User: The target is a type II toxin-antitoxin system RelE/ParE family toxin from Limosilactobacillus.

Target sequence: MKNYQIGFRGAAKRDVDNLYQYLIHKFNKQTADKVSGSLKHSIERLSAMPGLGKDAAELSELLAGYRFLPLKRNTVFYRVHDDKQLVEILRIYDNRMDIIAHLLNDR

Starting nanobody, numbered sequentially: QVQLQESGGGLVQAGSSLRLACAATGSTLSIYLMGWYRQAPGKQRGMVAIITSGGSTYYADSVKGRFTISRDNAKNTVYLQMNSLKPEDTATYYCHALVLYGDDDDNIGRDYWGQGTQVTVSS

Modelled complex:
Amino acid sequence: MKNYQIGFRGAAKRDVDNLYQYLIHKFNKQTADKVSGSLKHSIERLSAMPGLGKDAAELSELLAGYRFLPLKRNTVFYRVHDDKQLVEILRIYDNRMDIIAHLLNDR
Amino acid sequence: QVQLQESGGGLVQAGSSLRLACAATGSTLSIYLMGWYRQAPGKQRGMVAIITSGGSTYYADSVKGRFTISRDNAKNTVYLQMNSLKPEDTATYYCHALVLYGDDDDNIGRDYWGQGTQVTVSS
């Protein structure tokens, strides 16, 4: 059983930071820690299970080679590099966004 | 458990319109997206239209401008309005839903499929 490394693209790091700051501003630190921690935990599951998400090619053939992890409030856009044992986190979207347009634009 | 029931298929002449409906029952608070797929004999099942929980839509090139997907959240029902039908649109149409059961169990999202409804377009 292999554990993949989780790497965040710069844009994904900013997505996480922006979510945290939004939650601090709208609620409080306790809520921000809880919600961001839950998101991080879900992403960390990809280390042991890089195939946990869905194949994005099912949405559009233009997204072949990409995967997405559908969560209740967010969508994690990622790619698996089997040769490097790396899960690359590309973006994290709020589900209220135009997810498919963003997946296409940010690939 | 989520169940999907399609309706609205039939036999029509080219140029006609049909409206498909898909009613979802069960846990509808966790529906991530719904869509319509179609399969003609001897072909692979292909995406026709998708609508996300946020309301965004995406269409196969072959149906853009003729088909419209929409959702009635109060009824947990997704519709496919099919205008200017062509014989090439003849297929079994399947409703699809990607459903989340929450973050804290063994749930990683599950695909649900309806039984299919036949659309036949004659010349």

Expert: All structures and binding outcomes here come from computation, not from experiments.

User: What does I50F+D103F do to the nanobody?

Expert: Predicted binding is far weaker. Originally, I50 in CDR2 rests against target L59, while D103 in CDR3 only grazes target K72. With both phenylalanines, the binder cannot be placed reliably. Crowding is plausible, but either edit could be responsible.

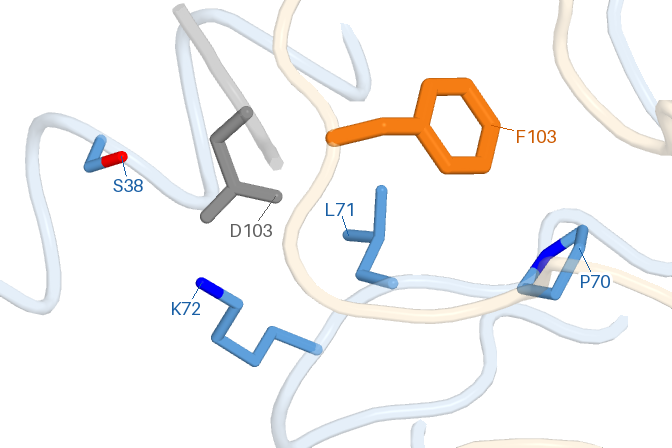
D103F is overlaid on the earlier pose near target S38, P70, L71 and K72, with the old side chain gray, the new orange and target residues blue. Throughout, dashed lines are the polar contacts of just the one model drawn; the text goes by what most predictions agree on, which may be fewer bonds.

User: What about G54D+G102F?

Expert: This variant is far inferior by the score. G54 in CDR2 lightly touches target N95 and R96, and G102 in CDR3 has no lasting contact. The variant yields no dependable pose, so the contacts cannot say whether the added charge or bulk matters.

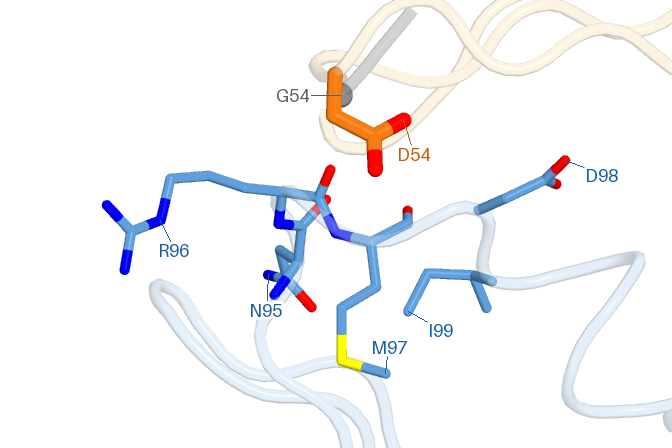
G54D is overlaid on the earlier pose beside target N95 through I99.

User: And G54R+N107E?

Expert: Computed binding goes up, making this the incumbent. R54 lies along target R96 and hydrogen-bonds to its backbone. In CDR3, N107 has no stable partner, whereas E107 brushes target P70, L71 and K72. Binder D105 also gains salt bridges to target K72 and R73, though some packing elsewhere is lost. More acid may suit this basic loop, but neither edit is tested alone.

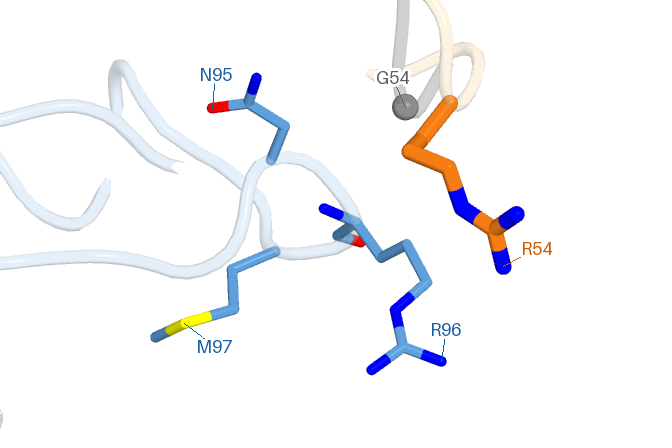
G54R is shown with target N95, R96 and M97.

User: How does Y32N+L100I compare?

Expert: Predicted affinity is much lower. Y32 in CDR1 sits against target P70 and N95 and hydrogen-bonds to T75; the shorter N32 merely skims N95. In CDR3, I100 keeps the leucine's contacts with target L71 and K72 and adds P70. Losing the tyrosine therefore seems the likelier cause.

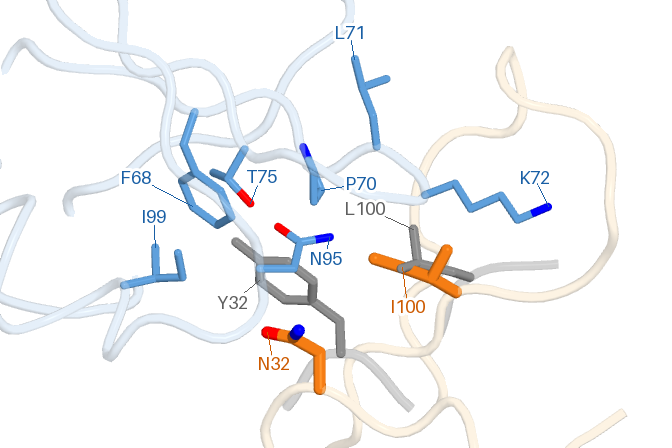
Y32N+L100I is shown with target residues including F68, P70, L71, K72, T75 and N95.

User: What happens with S53D?

Expert: Computed binding is essentially unchanged, so the incumbent stays. S53 in CDR2 hardly reaches target N95, and D53 has no consistent contact, suggesting a peripheral position. Binder Y32 trades its contacts with target P70 and T75 for a hydrogen bond to the N95 backbone, at no evident net cost.

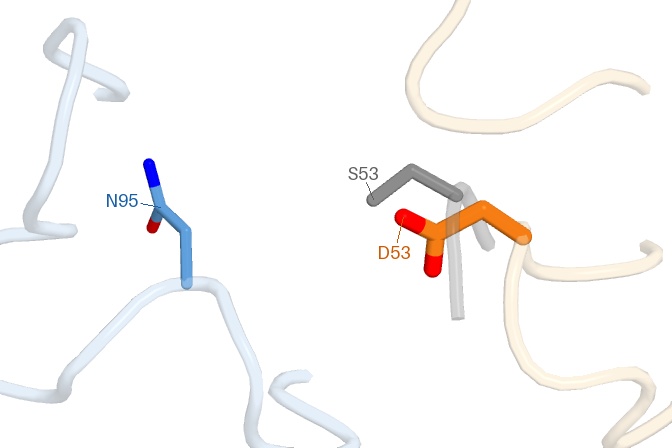
S53D is shown beside target N95.

User: And D111E?

Expert: The edit is computed to be unfavorable. D111 in CDR3 forms a salt bridge with target K54, despite the like-charged target E58 nearby. E111 still touches K54 but loses the bridge. The extra methylene probably misplaces the carboxylate, although contacts also shift around binder Y32.

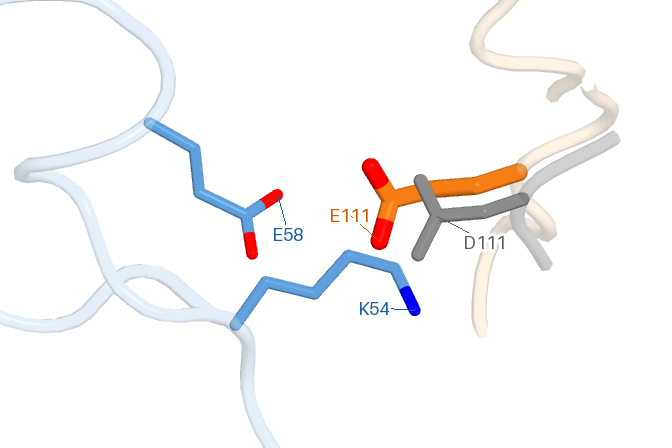
D111E is shown with target K54 and E58.

User: What does R54Y+E107V give?

Expert: Predicted binding is stronger, and this variant becomes the incumbent. Y54 gives up the arginine's hydrogen bond but lies against both target N95 and R96. Where E107 makes only glancing contact, V107 nestles against target L71 and K72, and its backbone hydrogen-bonds to target R45. Closer packing at both sites may outweigh lost hydrogen bonds, including those to target D98, but this comparison cannot divide the credit.

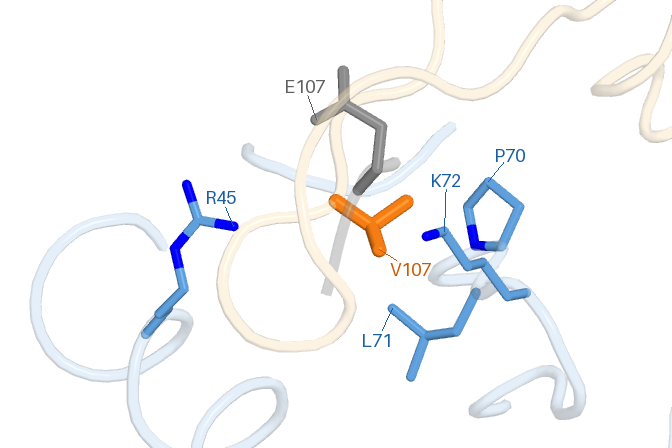
E107V is shown with target R45, P70, L71 and K72.

User: How about Y32E+Y54Q?

Expert: Computed binding goes down sharply. Y32 contacts target F68, P70 and T75, while E32 holds on to nothing. Q54 leaves target N95 and R96 and just brushes D98. The binder adopts a different pose, perhaps because flexible polar chains cannot replace the rings' broad surfaces.

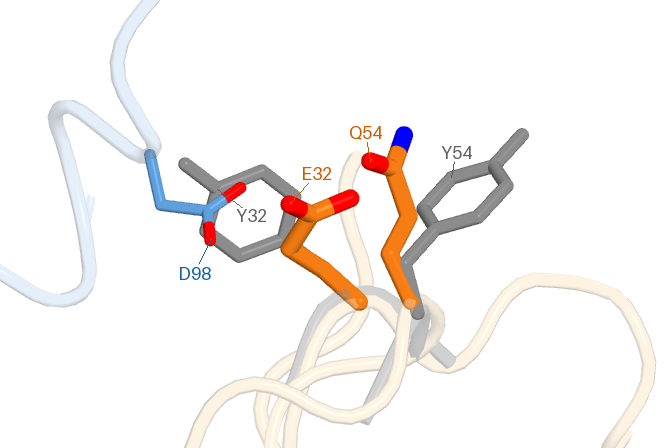
Y32E+Y54Q is shown near target D98, with the old binder overlaid on the new pose.

User: What does S30D do?

Expert: Predicted affinity is higher, so S30D joins the incumbent. S30 in CDR1 has no regular partner, but D30 meets target K72 and forms a salt bridge with it. As this is the only edit, the new charge pair is the likely explanation.

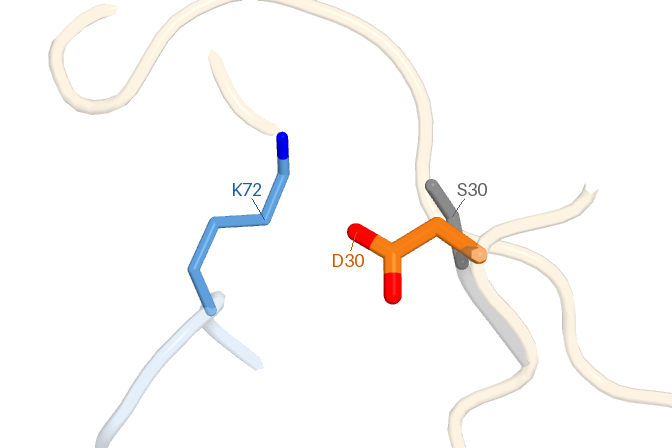
S30D is shown with target K72.

User: And L98W?

Expert: By the score, it is markedly inferior. L98 in CDR3 fits against target K54, F68 and P70. W98 retains K54 and P70 but loses F68. The large, rigid indole probably fits this spot less well than leucine, even though both are hydrophobic.

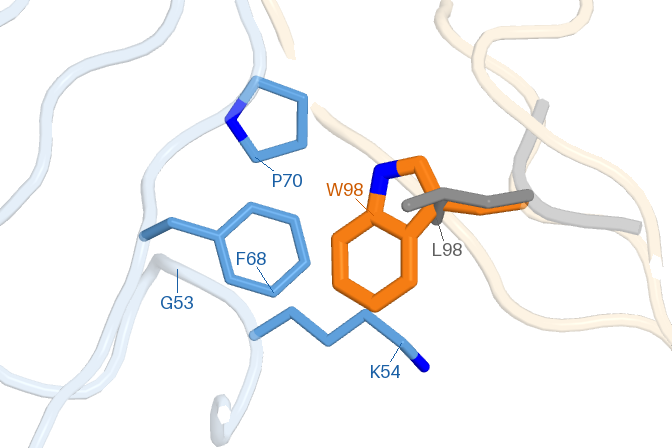
L98W is shown with target G53, K54, F68 and P70.

User: What about Y32N+V107A?

Expert: The pair is computed to be strongly unfavorable, with no trustworthy pose. It removes the ring that meets target F68, P70 and T75 and trims the side chain against target L71 and K72. Lost packing at either site could explain the result.

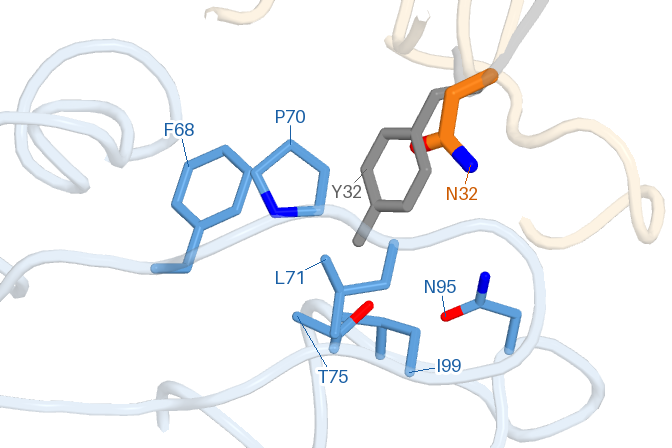
Y32N is overlaid on the earlier pose near target residues including F68, P70 and T75.

User: How does S56E fare?

Expert: Predicted binding is much weaker. S56 in CDR2 sits against target D98, whereas E56 keeps no contact and the pose shifts. A longer, negative side chain is probably repelled by that aspartate.

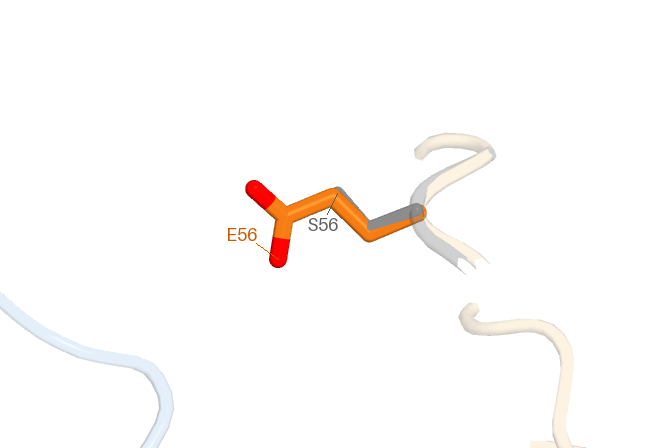
S56E is shown with the old binder overlaid on the new pose and no target residue close enough to draw.

User: And L98Q+D106Y?

Expert: Computed binding goes down steeply, and the pose becomes uncertain. Glutamine puts a polar amide where L98 meets target K54, F68 and P70, a largely nonpolar spot. D106 in CDR3 only skims target H41 and R45. That makes L98Q the more natural suspect, though the tyrosine may contribute.

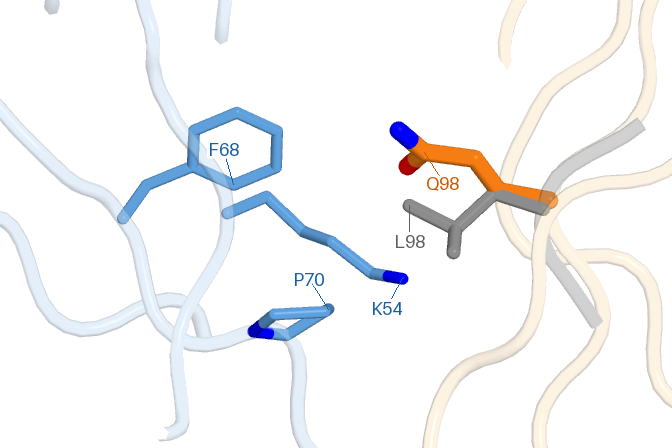
L98Q is shown with target K54, F68 and P70.

User: What does Y54R do on its own?

Expert: Predicted affinity is far lower. R54 regains the hydrogen bond to the backbone of target R96 and still lies against that residue, but loses the tyrosine's contact with N95. A neutral ring may suit this spot better than a positive charge beside another arginine. The contacts alone hardly explain so large a drop.

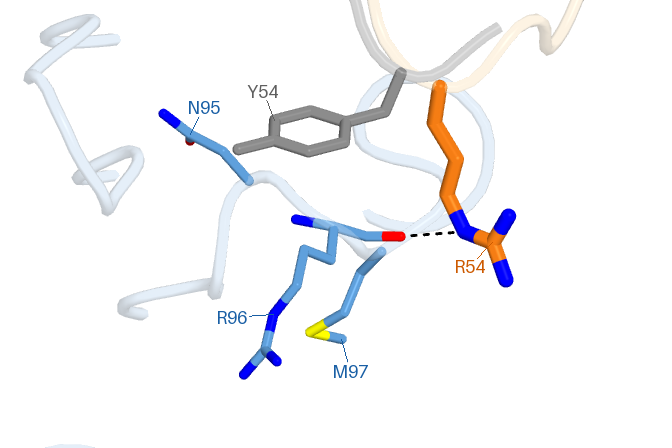
Y54R is shown with target N95, R96 and M97.

User: How about Y32L+D104W?

Expert: This variant is greatly inferior by the score. L32 keeps none of the tyrosine's contacts with target F68, P70 and T75. D104 in CDR3 has a salt bridge to target R73 and a backbone hydrogen bond to target S42, and W104 loses both. The pose shifts, and either loss could be the cause.

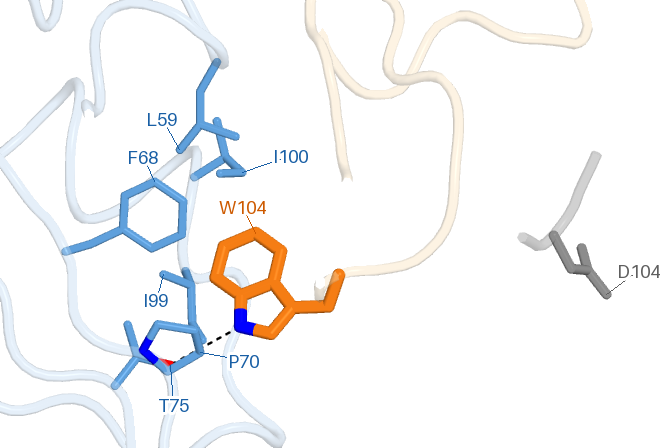
D104W is shown with the old binder overlaid on the new pose and target L59, F68, P70, T75, I99 and I100 drawn.

User: And G109N?

Expert: Predicted affinity stays about level, and the edit is not carried forward. G109 in CDR3 just reaches target K54. N109 presses against target K54 and P70 and hydrogen-bonds to the backbone of target L52. These new contacts bring no clear benefit, perhaps because burying an amide has its own cost.

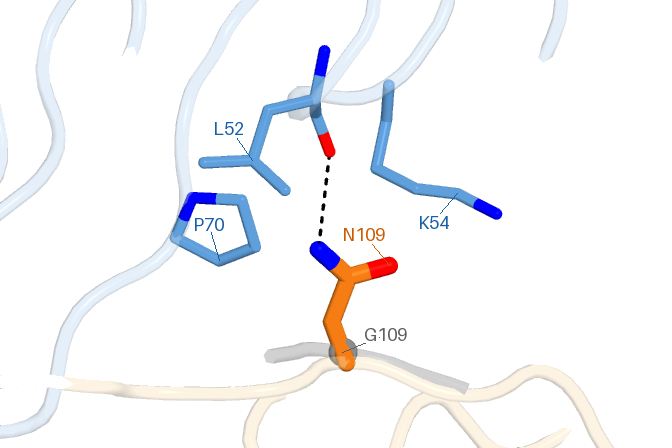
G109N is shown with target L52, K54 and P70.

User: What does Y32Q+Y54R give?

Expert: Predicted binding is far weaker. Q32 touches target N95 instead of F68, P70 and T75. R54 leaves N95, contacting target R96 and M97 and hydrogen-bonding to the R96 backbone. Y54R is already very unfavorable alone, so the share due to Y32Q is unclear.

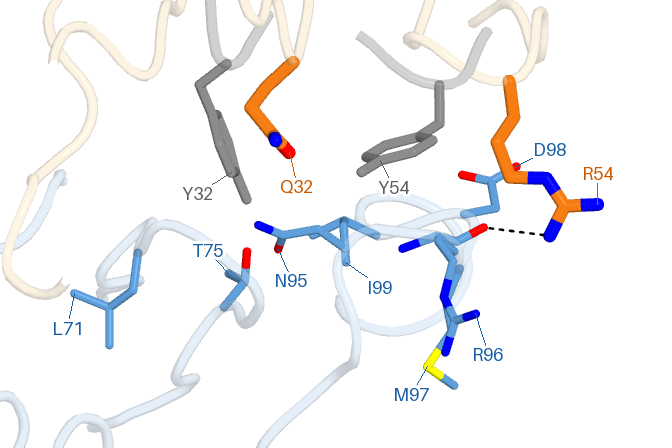
Y32Q+Y54R is shown with target L71, T75 and N95 through I99.

User: Which design is best overall?

Expert: The incumbent, S30D+G54Y+N107V relative to the start, is far superior to it by the score and has a confidently predicted interface.

Final sequence: QVQLQESGGGLVQAGSSLRLACAATGSTLDIYLMGWYRQAPGKQRGMVAIITSYGSTYYADSVKGRFTISRDNAKNTVYLQMNSLKPEDTATYYCHALVLYGDDDDVIGRDYWGQGTQVTVSS

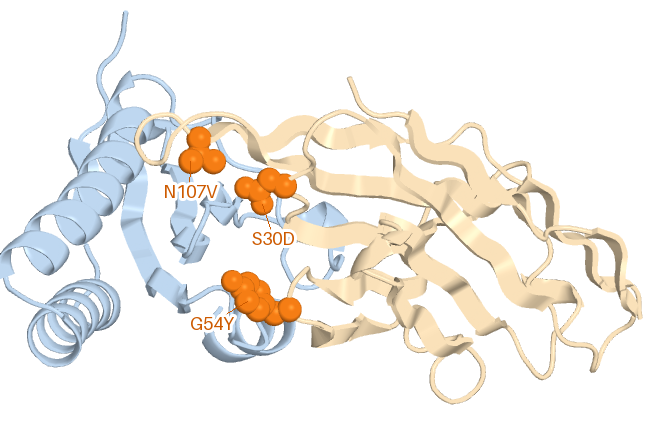
The final complex shows the target in pale blue, the binder in pale orange and side chains that differ from the start as orange spheres.

User: What does this target want from a binder?

Expert: The predictions favor close packing around target F68, P70 and L71, supplied by binder Y32, L98, L100 and V107. Leucine at 98 is preferred to tryptophan. Every variant replacing Y32 scores far lower, although each carries another edit.

In CDR2, the predictions prefer tyrosine to arginine at 54, against target N95 and R96, and a small, neutral serine at 56 beside target D98. Binder I50 and Y58 cover target L59, I100 and L104, though neither is tested alone.

Acidic residues are favored where they reach a basic partner: binder D30 with target K72, D111 with target K54 and probably D104 with target R73. Additions at binder 53 and 109 bring no computed gain. The predictions argue against lengthening D111, putting glutamate at 56, enlarging L98 or giving up either tyrosine at 32 and 54.